Target, a BetI-type transcriptional repressor C-terminal domain-containing protein from Mycobacteroides chelonae: MNGNYWVSLVDQDRDSVLLFFEFCLNAARGTIARTEVAQELDMTRKSIATLLLRAGARLNQPLHAPPDELASVILALCSGYDLQQLVEPQSISPDVFISTLARFVERI

Starting nanobody (VHH), numbered sequentially along the chain: QVQLVESGGGLVQPRGSLRLSCAASGFTLSLYRNSWYRQAPGKEREMVSTIRPRDGSTNYSDSVKGRFTISRDNAKNTVYLHMNSLKPEDTAVYYCNAKFYRVSPWGQGTQVTVSS

Here is the predicted structure of the unmutated complex.
């Protein structure tokens, strides 16, 4: 459920990834309001933080850092992966990315 | 709190019409790609229609093209599915979906039943 949620959409949802980066660049350039994109990024981080808290509770292991900060790191990894996949499809195996991300989540 | 709430489903005669509504709260729907999906008993969930963020361009599955229309009212933060010329084959639970990057909230669905 959780790992497949973050990666299973990349190939089917290239359009959504492209739209995301277009929104981010437009916000950075000032052609749309930064606050609109920042609000949606915050919602994305909260969704990730909720998953981290559920995983920690299920394993009876408290997170080593605030969930919001951990979520920001995970989002950065996903965004970097997505950007590379837009330019060089299959340059990084989805299986390698998912397993590596899972190990990061397990250590936190 | 992020929420999508569908409404407008019901029992309708063949060749009838219905309008489904999907009201969003906790986020700005127009920044999202908005979609209607449906799932008939014993079948996989299938895409019905999409409307893209900002420019509002639309797409439809072949099975509904010409009969269904998706629209968005940004002021009401709501997406609609106008369904005309309904057939028994359109019987399904209809789900609203929004997609922004890796976040994809779903509604709980609304039942549409077309009977003879």

All structures and binding effects described here are computed predictions, not laboratory measurements.

Trial 1 makes Y32I/Y101I in the starting design, which serves as the template, the best design so far. Binder Y32, in CDR1, hydrogen-bonds to target E40. Binder Y101, in CDR3, lies against target V17, F20, L75 and D82 and hydrogen-bonds to S79 and D82. The pair is predicted to be severely harmful. No reliable binding mode emerges. Losing the extensive contacts of Y101 is a plausible cause, but the two substitutions cannot be separated here.

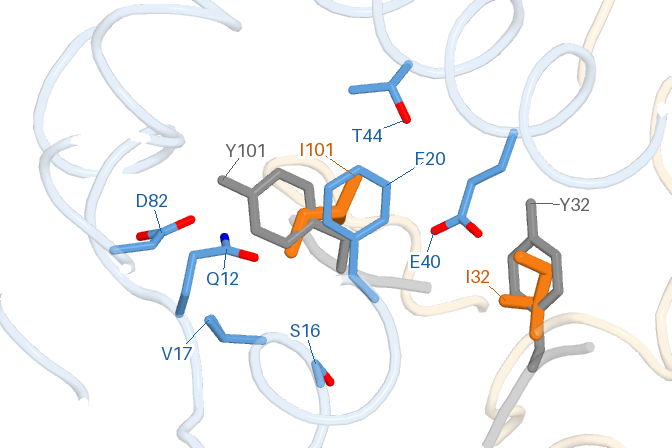
Y32I/Y101I near target V17, F20, E40 and D82, with old side chains gray, new ones orange and target residues blue. The close-ups each come from a single predicted structure, whose polar contacts are dashed; the discussion ignores those that don't recur across predictions.

Trial 2 tries L31R in CDR1, where the leucine rests against target E36 and E40. This is predicted to be harmful. The arginine forms a salt bridge with E36 and reaches target F23, but the binder shifts. Despite some new CDR3 contacts, binder R33 loses its salt bridge to target D15, and binder P53 leaves target L19 and F23. The added charge pair probably does not repay that disruption.

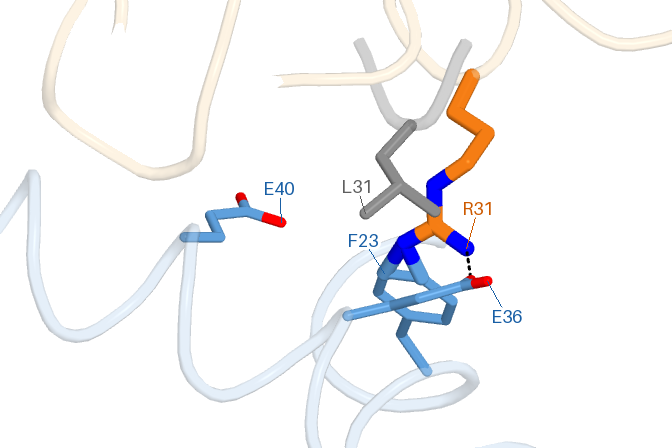
L31R beside target F23, E36 and E40.

Y32D/R102A, in trial 3, replaces the tyrosine bonded to target E40 and a CDR3 arginine that touches target C78 and pairs with D82. The predicted effect is very harmful, and the binder cannot be placed with confidence. Adding a negative charge while removing a positive one may suit this acidic surface poorly, though neither substitution is isolated.

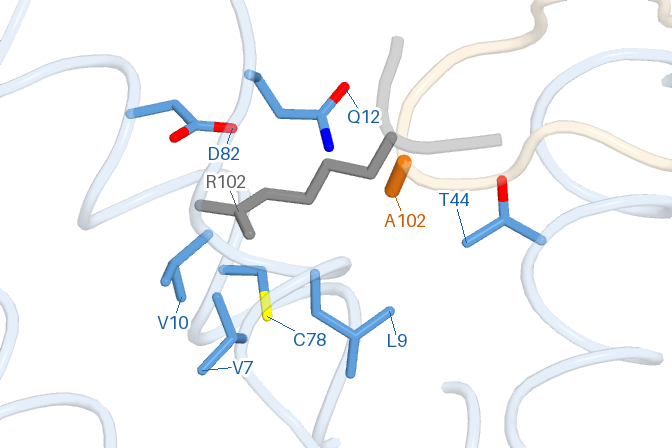
R102A with target L9, T44, C78 and D82.

Trial 4 changes two CDR3 neighbors with F100L/Y101N. F100 sits against target F20, F23 and E40, while Y101 links the hydrophobic patch around target F20 to S79 and D82. Together the substitutions are predicted to be highly harmful. The resulting complex is too uncertain to inspect, but giving up both aromatic rings probably leaves much of this surface unfilled.

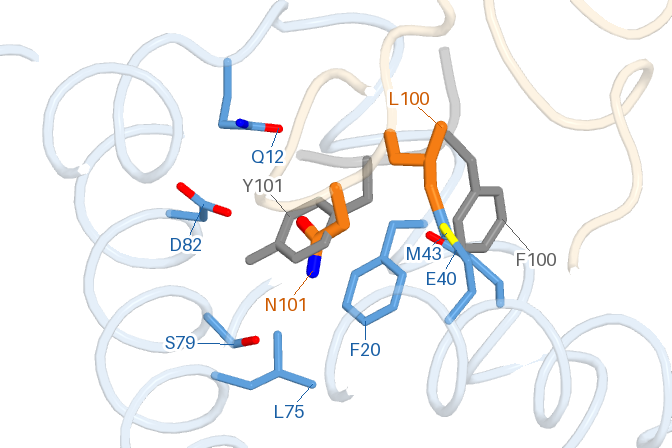
F100L/Y101N among target F20, E40, L75, S79 and D82.

In trial 5, P53I replaces a CDR2 proline that touches target L19 and F23. It is predicted to be harmful. Isoleucine keeps both contacts and a few new ones appear elsewhere, yet binder R33 and R52 lose their salt bridges to target D15, and binder R54 leaves F23. Proline restricts the backbone, so it may hold the loop in a shape that favors those arginine contacts.

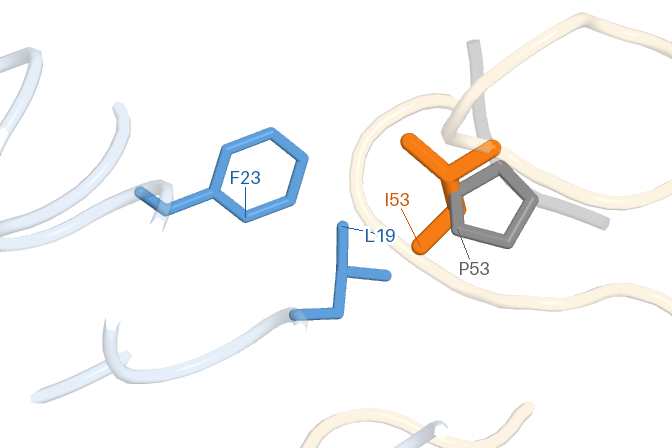
P53I next to target L19 and F23.

Trial 6, F100Y, adds a hydroxyl to the ring that meets target F20, F23 and E40. The substitution is predicted to be severely harmful, with no dependable placement of the binder. The hydroxyl may lack room, or may be costly to bury beside the target's phenylalanines.

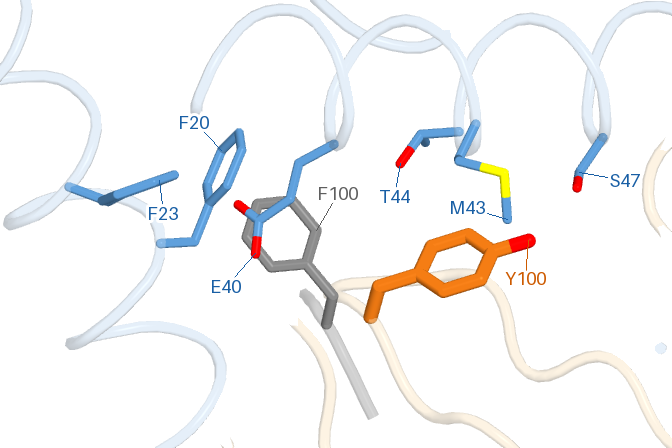
F100Y with target F20, F23, E40 and M43.

Trial 7 puts F100I at the same site, replacing the ring against target F20 and F23 with a branched aliphatic chain. This too is predicted to be very harmful, and it yields no trustworthy contacts. Hydrophobicity alone seems insufficient here, and the flat shape and reach of phenylalanine probably matter.

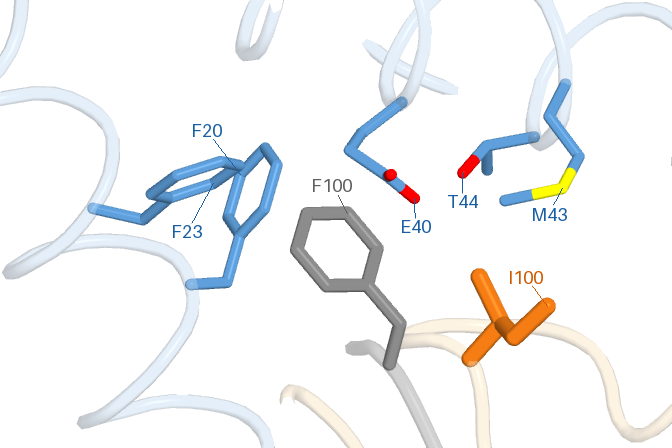
F100I with target F20, F23, E40 and T44.

Trial 8 makes Y32S, removing the ring that leans on target E40 and hydrogen-bonds to it. The change is predicted to be harmless but brings no gain, so the template stays. Serine makes no lasting target contact. Binder F27 and the backbone of T28 engage E40 instead, and binder L31 reaches target F23, although R33 loses its bridge to target D15. Neighboring residues can apparently compensate for the tyrosine.

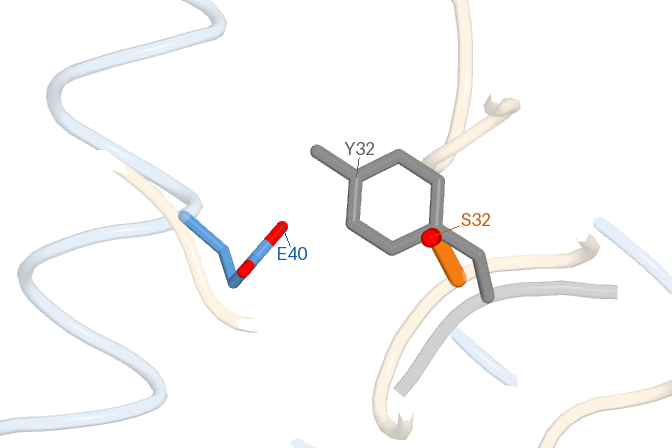
Y32S near target E40.

K99Y, in trial 9, alters a CDR3 lysine lying against target D13 and S16. The prediction is strongly harmful, and the binder's position becomes uncertain. A rigid, neutral ring may fit poorly where a flexible, positive chain approaches an aspartate.

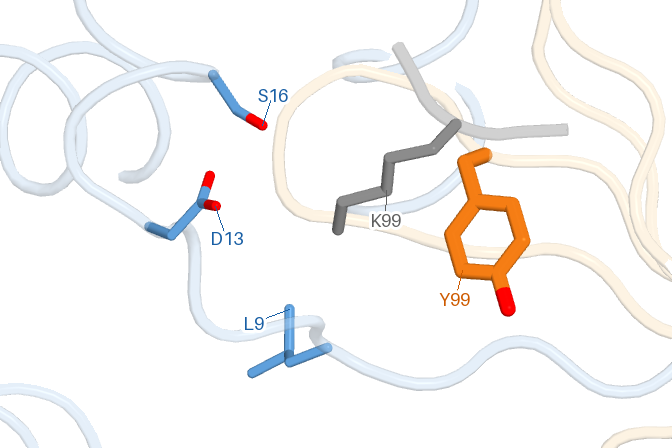
K99Y beside target L9, D13 and S16.

Trial 10 combines R52H/Y101S. Binder R52, in CDR2, forms a salt bridge with target D15, and Y101 contacts target V17, F20, L75, S79 and D82. The combination is predicted to be severely harmful and gives no credible complex. Histidine is shorter than arginine and mostly neutral, while serine cannot span the space of a tyrosine, so either substitution could be responsible.

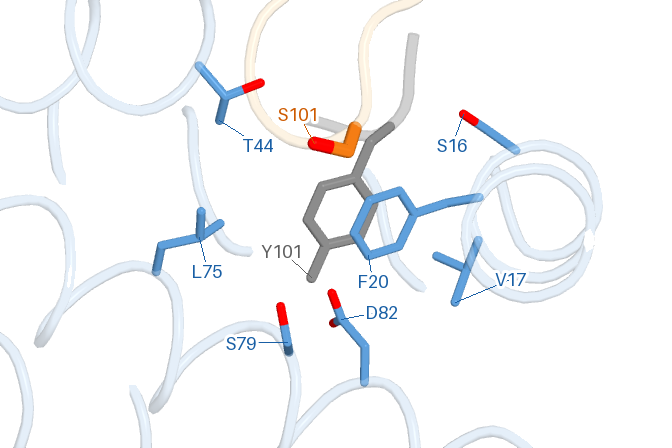
Y101S laid onto the earlier design's pose, with target V17, F20, L75, S79 and D82.

Trial 11 makes Y101R alone, at the tyrosine that touches target V17, F20 and L75 and bonds to S79 and D82. It is predicted to be highly harmful, again without a reliable binding mode. Arginine could in principle pair with D82, but its charge is probably unwelcome among the hydrophobic residues around the ring.

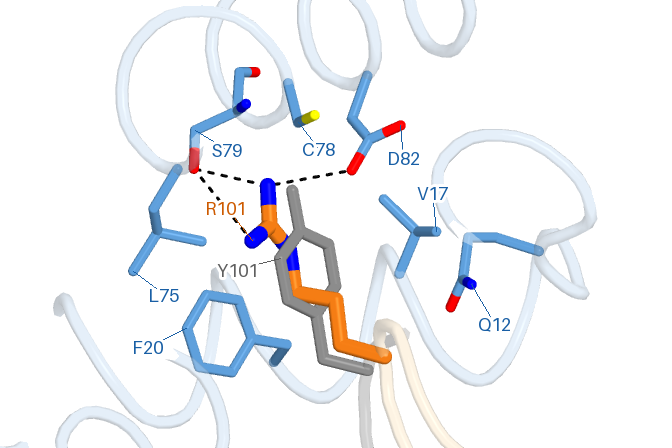
Y101R among target V17, F20, L75, S79 and D82.

In trial 12, N34S changes a CDR1 residue with no persistent target contact. The substitution is predicted to be helpful and enters the template. Serine also stays off the target, but binder L31 gains contacts with target F23 and V37, and binder Y101 with target L9. The benefit seems indirect, perhaps because a smaller side chain lets the loops settle more closely.

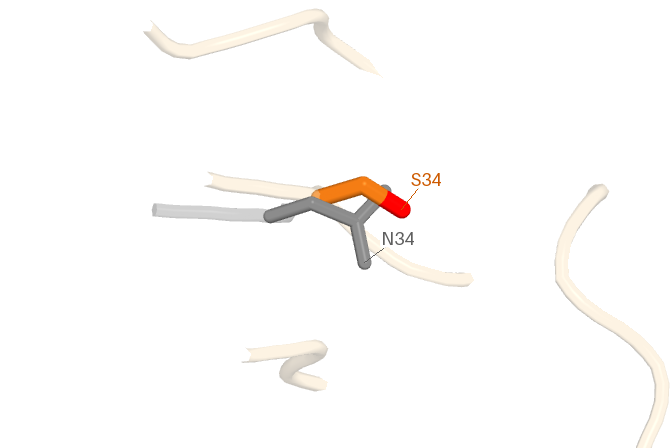
N34S, with no target residue close enough to be drawn.

Trial 13 adds T28S to the N34S template, trimming a methyl group from a CDR1 threonine that only grazes target E40. This is predicted to be helpful, and the template becomes T28S/N34S. Serine's own contact is just as marginal. Hydrogen bonds appear from binder S30 to target E36 and from binder R33 to target S16, while binder Y101 and R102 lose their packing against target L9. A small adjustment of CDR1 may explain the gain.

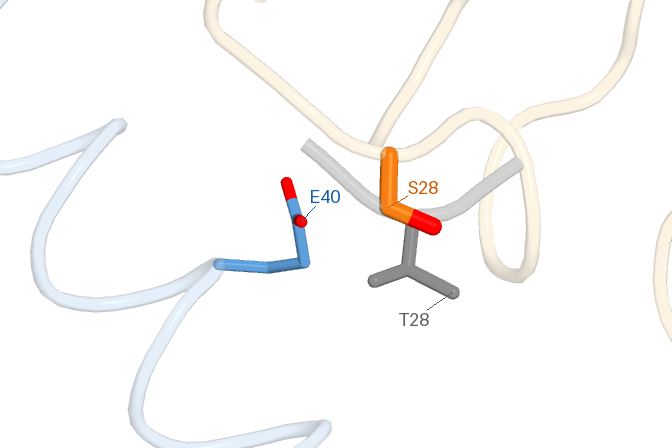
T28S near target E40.

Trial 14 tests S30K/Y101L, replacing the serine now bonded to target E36 and the tyrosine that extends from target V17 and F20 to L75, S79 and D82. The pair is predicted to be harmful. Binder K30 forms a salt bridge with E36, while L101 keeps only V17 and F20 of the tyrosine's partners. The lost reach and hydrogen bonds probably outweigh the new charge pair, although neither substitution is tested alone.

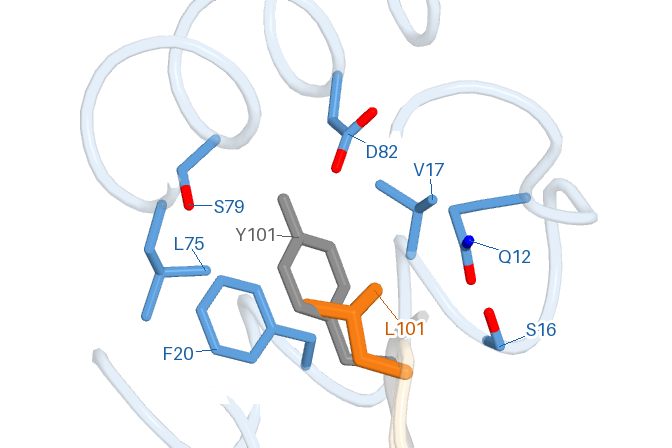
Y101L with target V17, F20, L75, S79 and D82.

V103L, in trial 15, lengthens a CDR3 valine that in this template touches target Y5, V7 and T44. Predicted to be harmless but no better, it is not adopted. Leucine keeps T44 and exchanges Y5 and V7 for target M43, while binder L31 loses target E40. It looks like an even trade of packing.

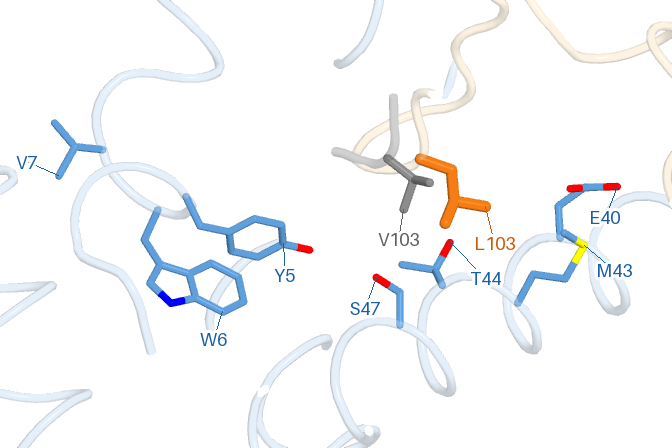
V103L among target Y5, V7, M43 and T44.

Trial 16 makes Y32E at the tyrosine that hydrogen-bonds to target E40. The predicted result is very harmful, with no well-defined complex. Since serine is tolerated here in the starting design, losing the ring is unlikely to be the whole cause. Repulsion from E40 is more plausible, and would also fit the Y32D pair.

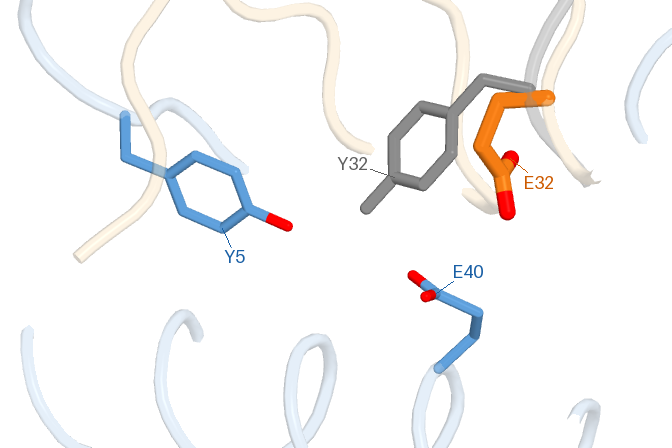
Y32E laid onto the earlier design's pose, with target Y5 and E40.

Trial 17 introduces F100L/R102M. Binder F100 contacts target F20, F23 and E40. Binder R102 now hydrogen-bonds to the backbone of target S8 and L9, besides touching C78 and pairing with D82. These substitutions are predicted to be harmful. Leucine retains the ring's partners and adds target L19, while methionine trades the polar bonds for packing against target W6, L9, T44, L75 and C78. The binder shifts, and its S30 and R33 lose their hydrogen bonds to target E36 and S16. Broader hydrophobic contact may not replace polar anchoring, though the missing ring could also contribute.

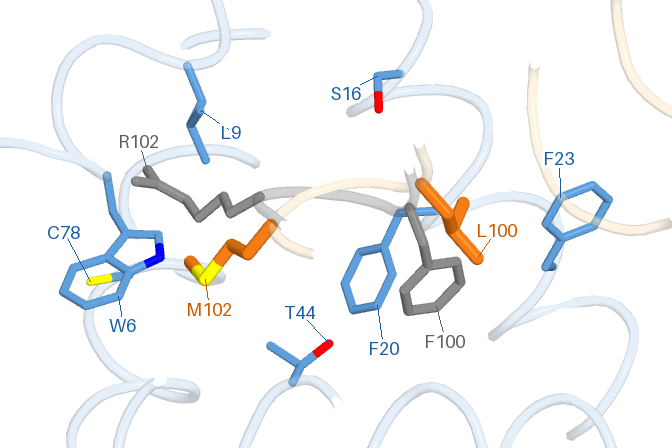
F100L/R102M with target W6, L9, F20, F23 and C78.

Trial 18 makes R102Y/V103L, changing the arginine paired with target D82 and the valine against target Y5, V7 and T44. The pair is predicted to be helpful and is carried forward. Binder Y102 lies against target L9 and C78 and hydrogen-bonds to D82, and binder L103 meets target M43 and T44. Binder F27 and Y101 also gain packing, while a few other contacts lapse. Because V103L alone is neutral on the same template, the gain points to R102Y, by itself or together with the leucine. Tyrosine probably suits the site by adding a ring while keeping a polar link to D82.

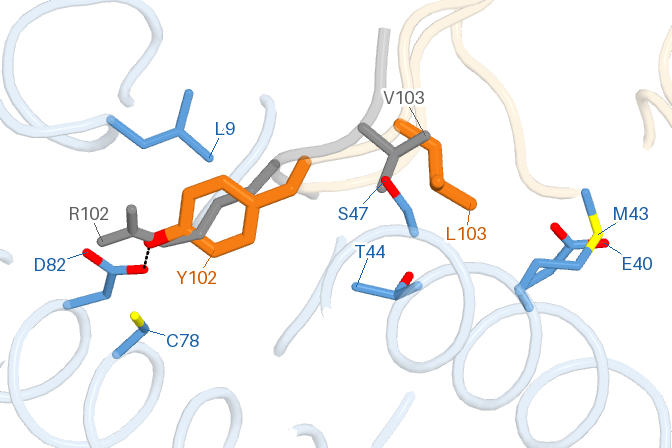
R102Y/V103L among target L9, M43, T44, C78 and D82.

The best design overall carries T28S/N34S/R102Y/V103L. It is predicted to be far better than the starting nanobody, and its interface is modelled with confidence.

Final sequence: QVQLVESGGGLVQPRGSLRLSCAASGFSLSLYRSSWYRQAPGKEREMVSTIRPRDGSTNYSDSVKGRFTISRDNAKNTVYLHMNSLKPEDTAVYYCNAKFYYLSPWGQGTQVTVSS

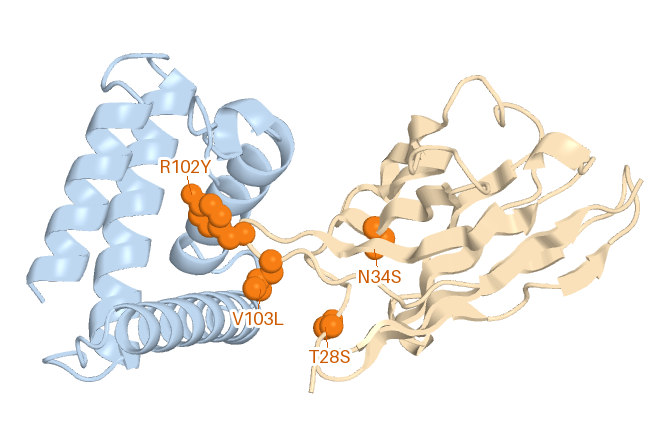
The whole final complex, with the target pale blue, the binder pale orange and side chains that differ from the start as orange spheres.

Against this target, the predictions favor an aromatic CDR3 core. Binder position 100 prefers phenylalanine against target F20 and F23. Position 101 prefers tyrosine, whose ring covers target V17, F20 and L75 while it bonds to S79 and D82. Every trial altering either position is predicted to be harmful. Position 102 does best with a tyrosine that combines packing with a bond to target D82, and position 103 accepts valine or leucine near target T44.

Around that core, the predictions favor keeping binder R33, R52 and K99 positive opposite target D13 and D15, with binder L31 and P53 against target F23. Serine is preferred at binder positions 28 and 34, apparently through its effect on neighboring contacts. Position 32 tolerates tyrosine or serine, but an acidic residue there, facing target E40, is best avoided. So are substitutions that gain a local salt bridge or extra packing while displacing the binder from its other contacts.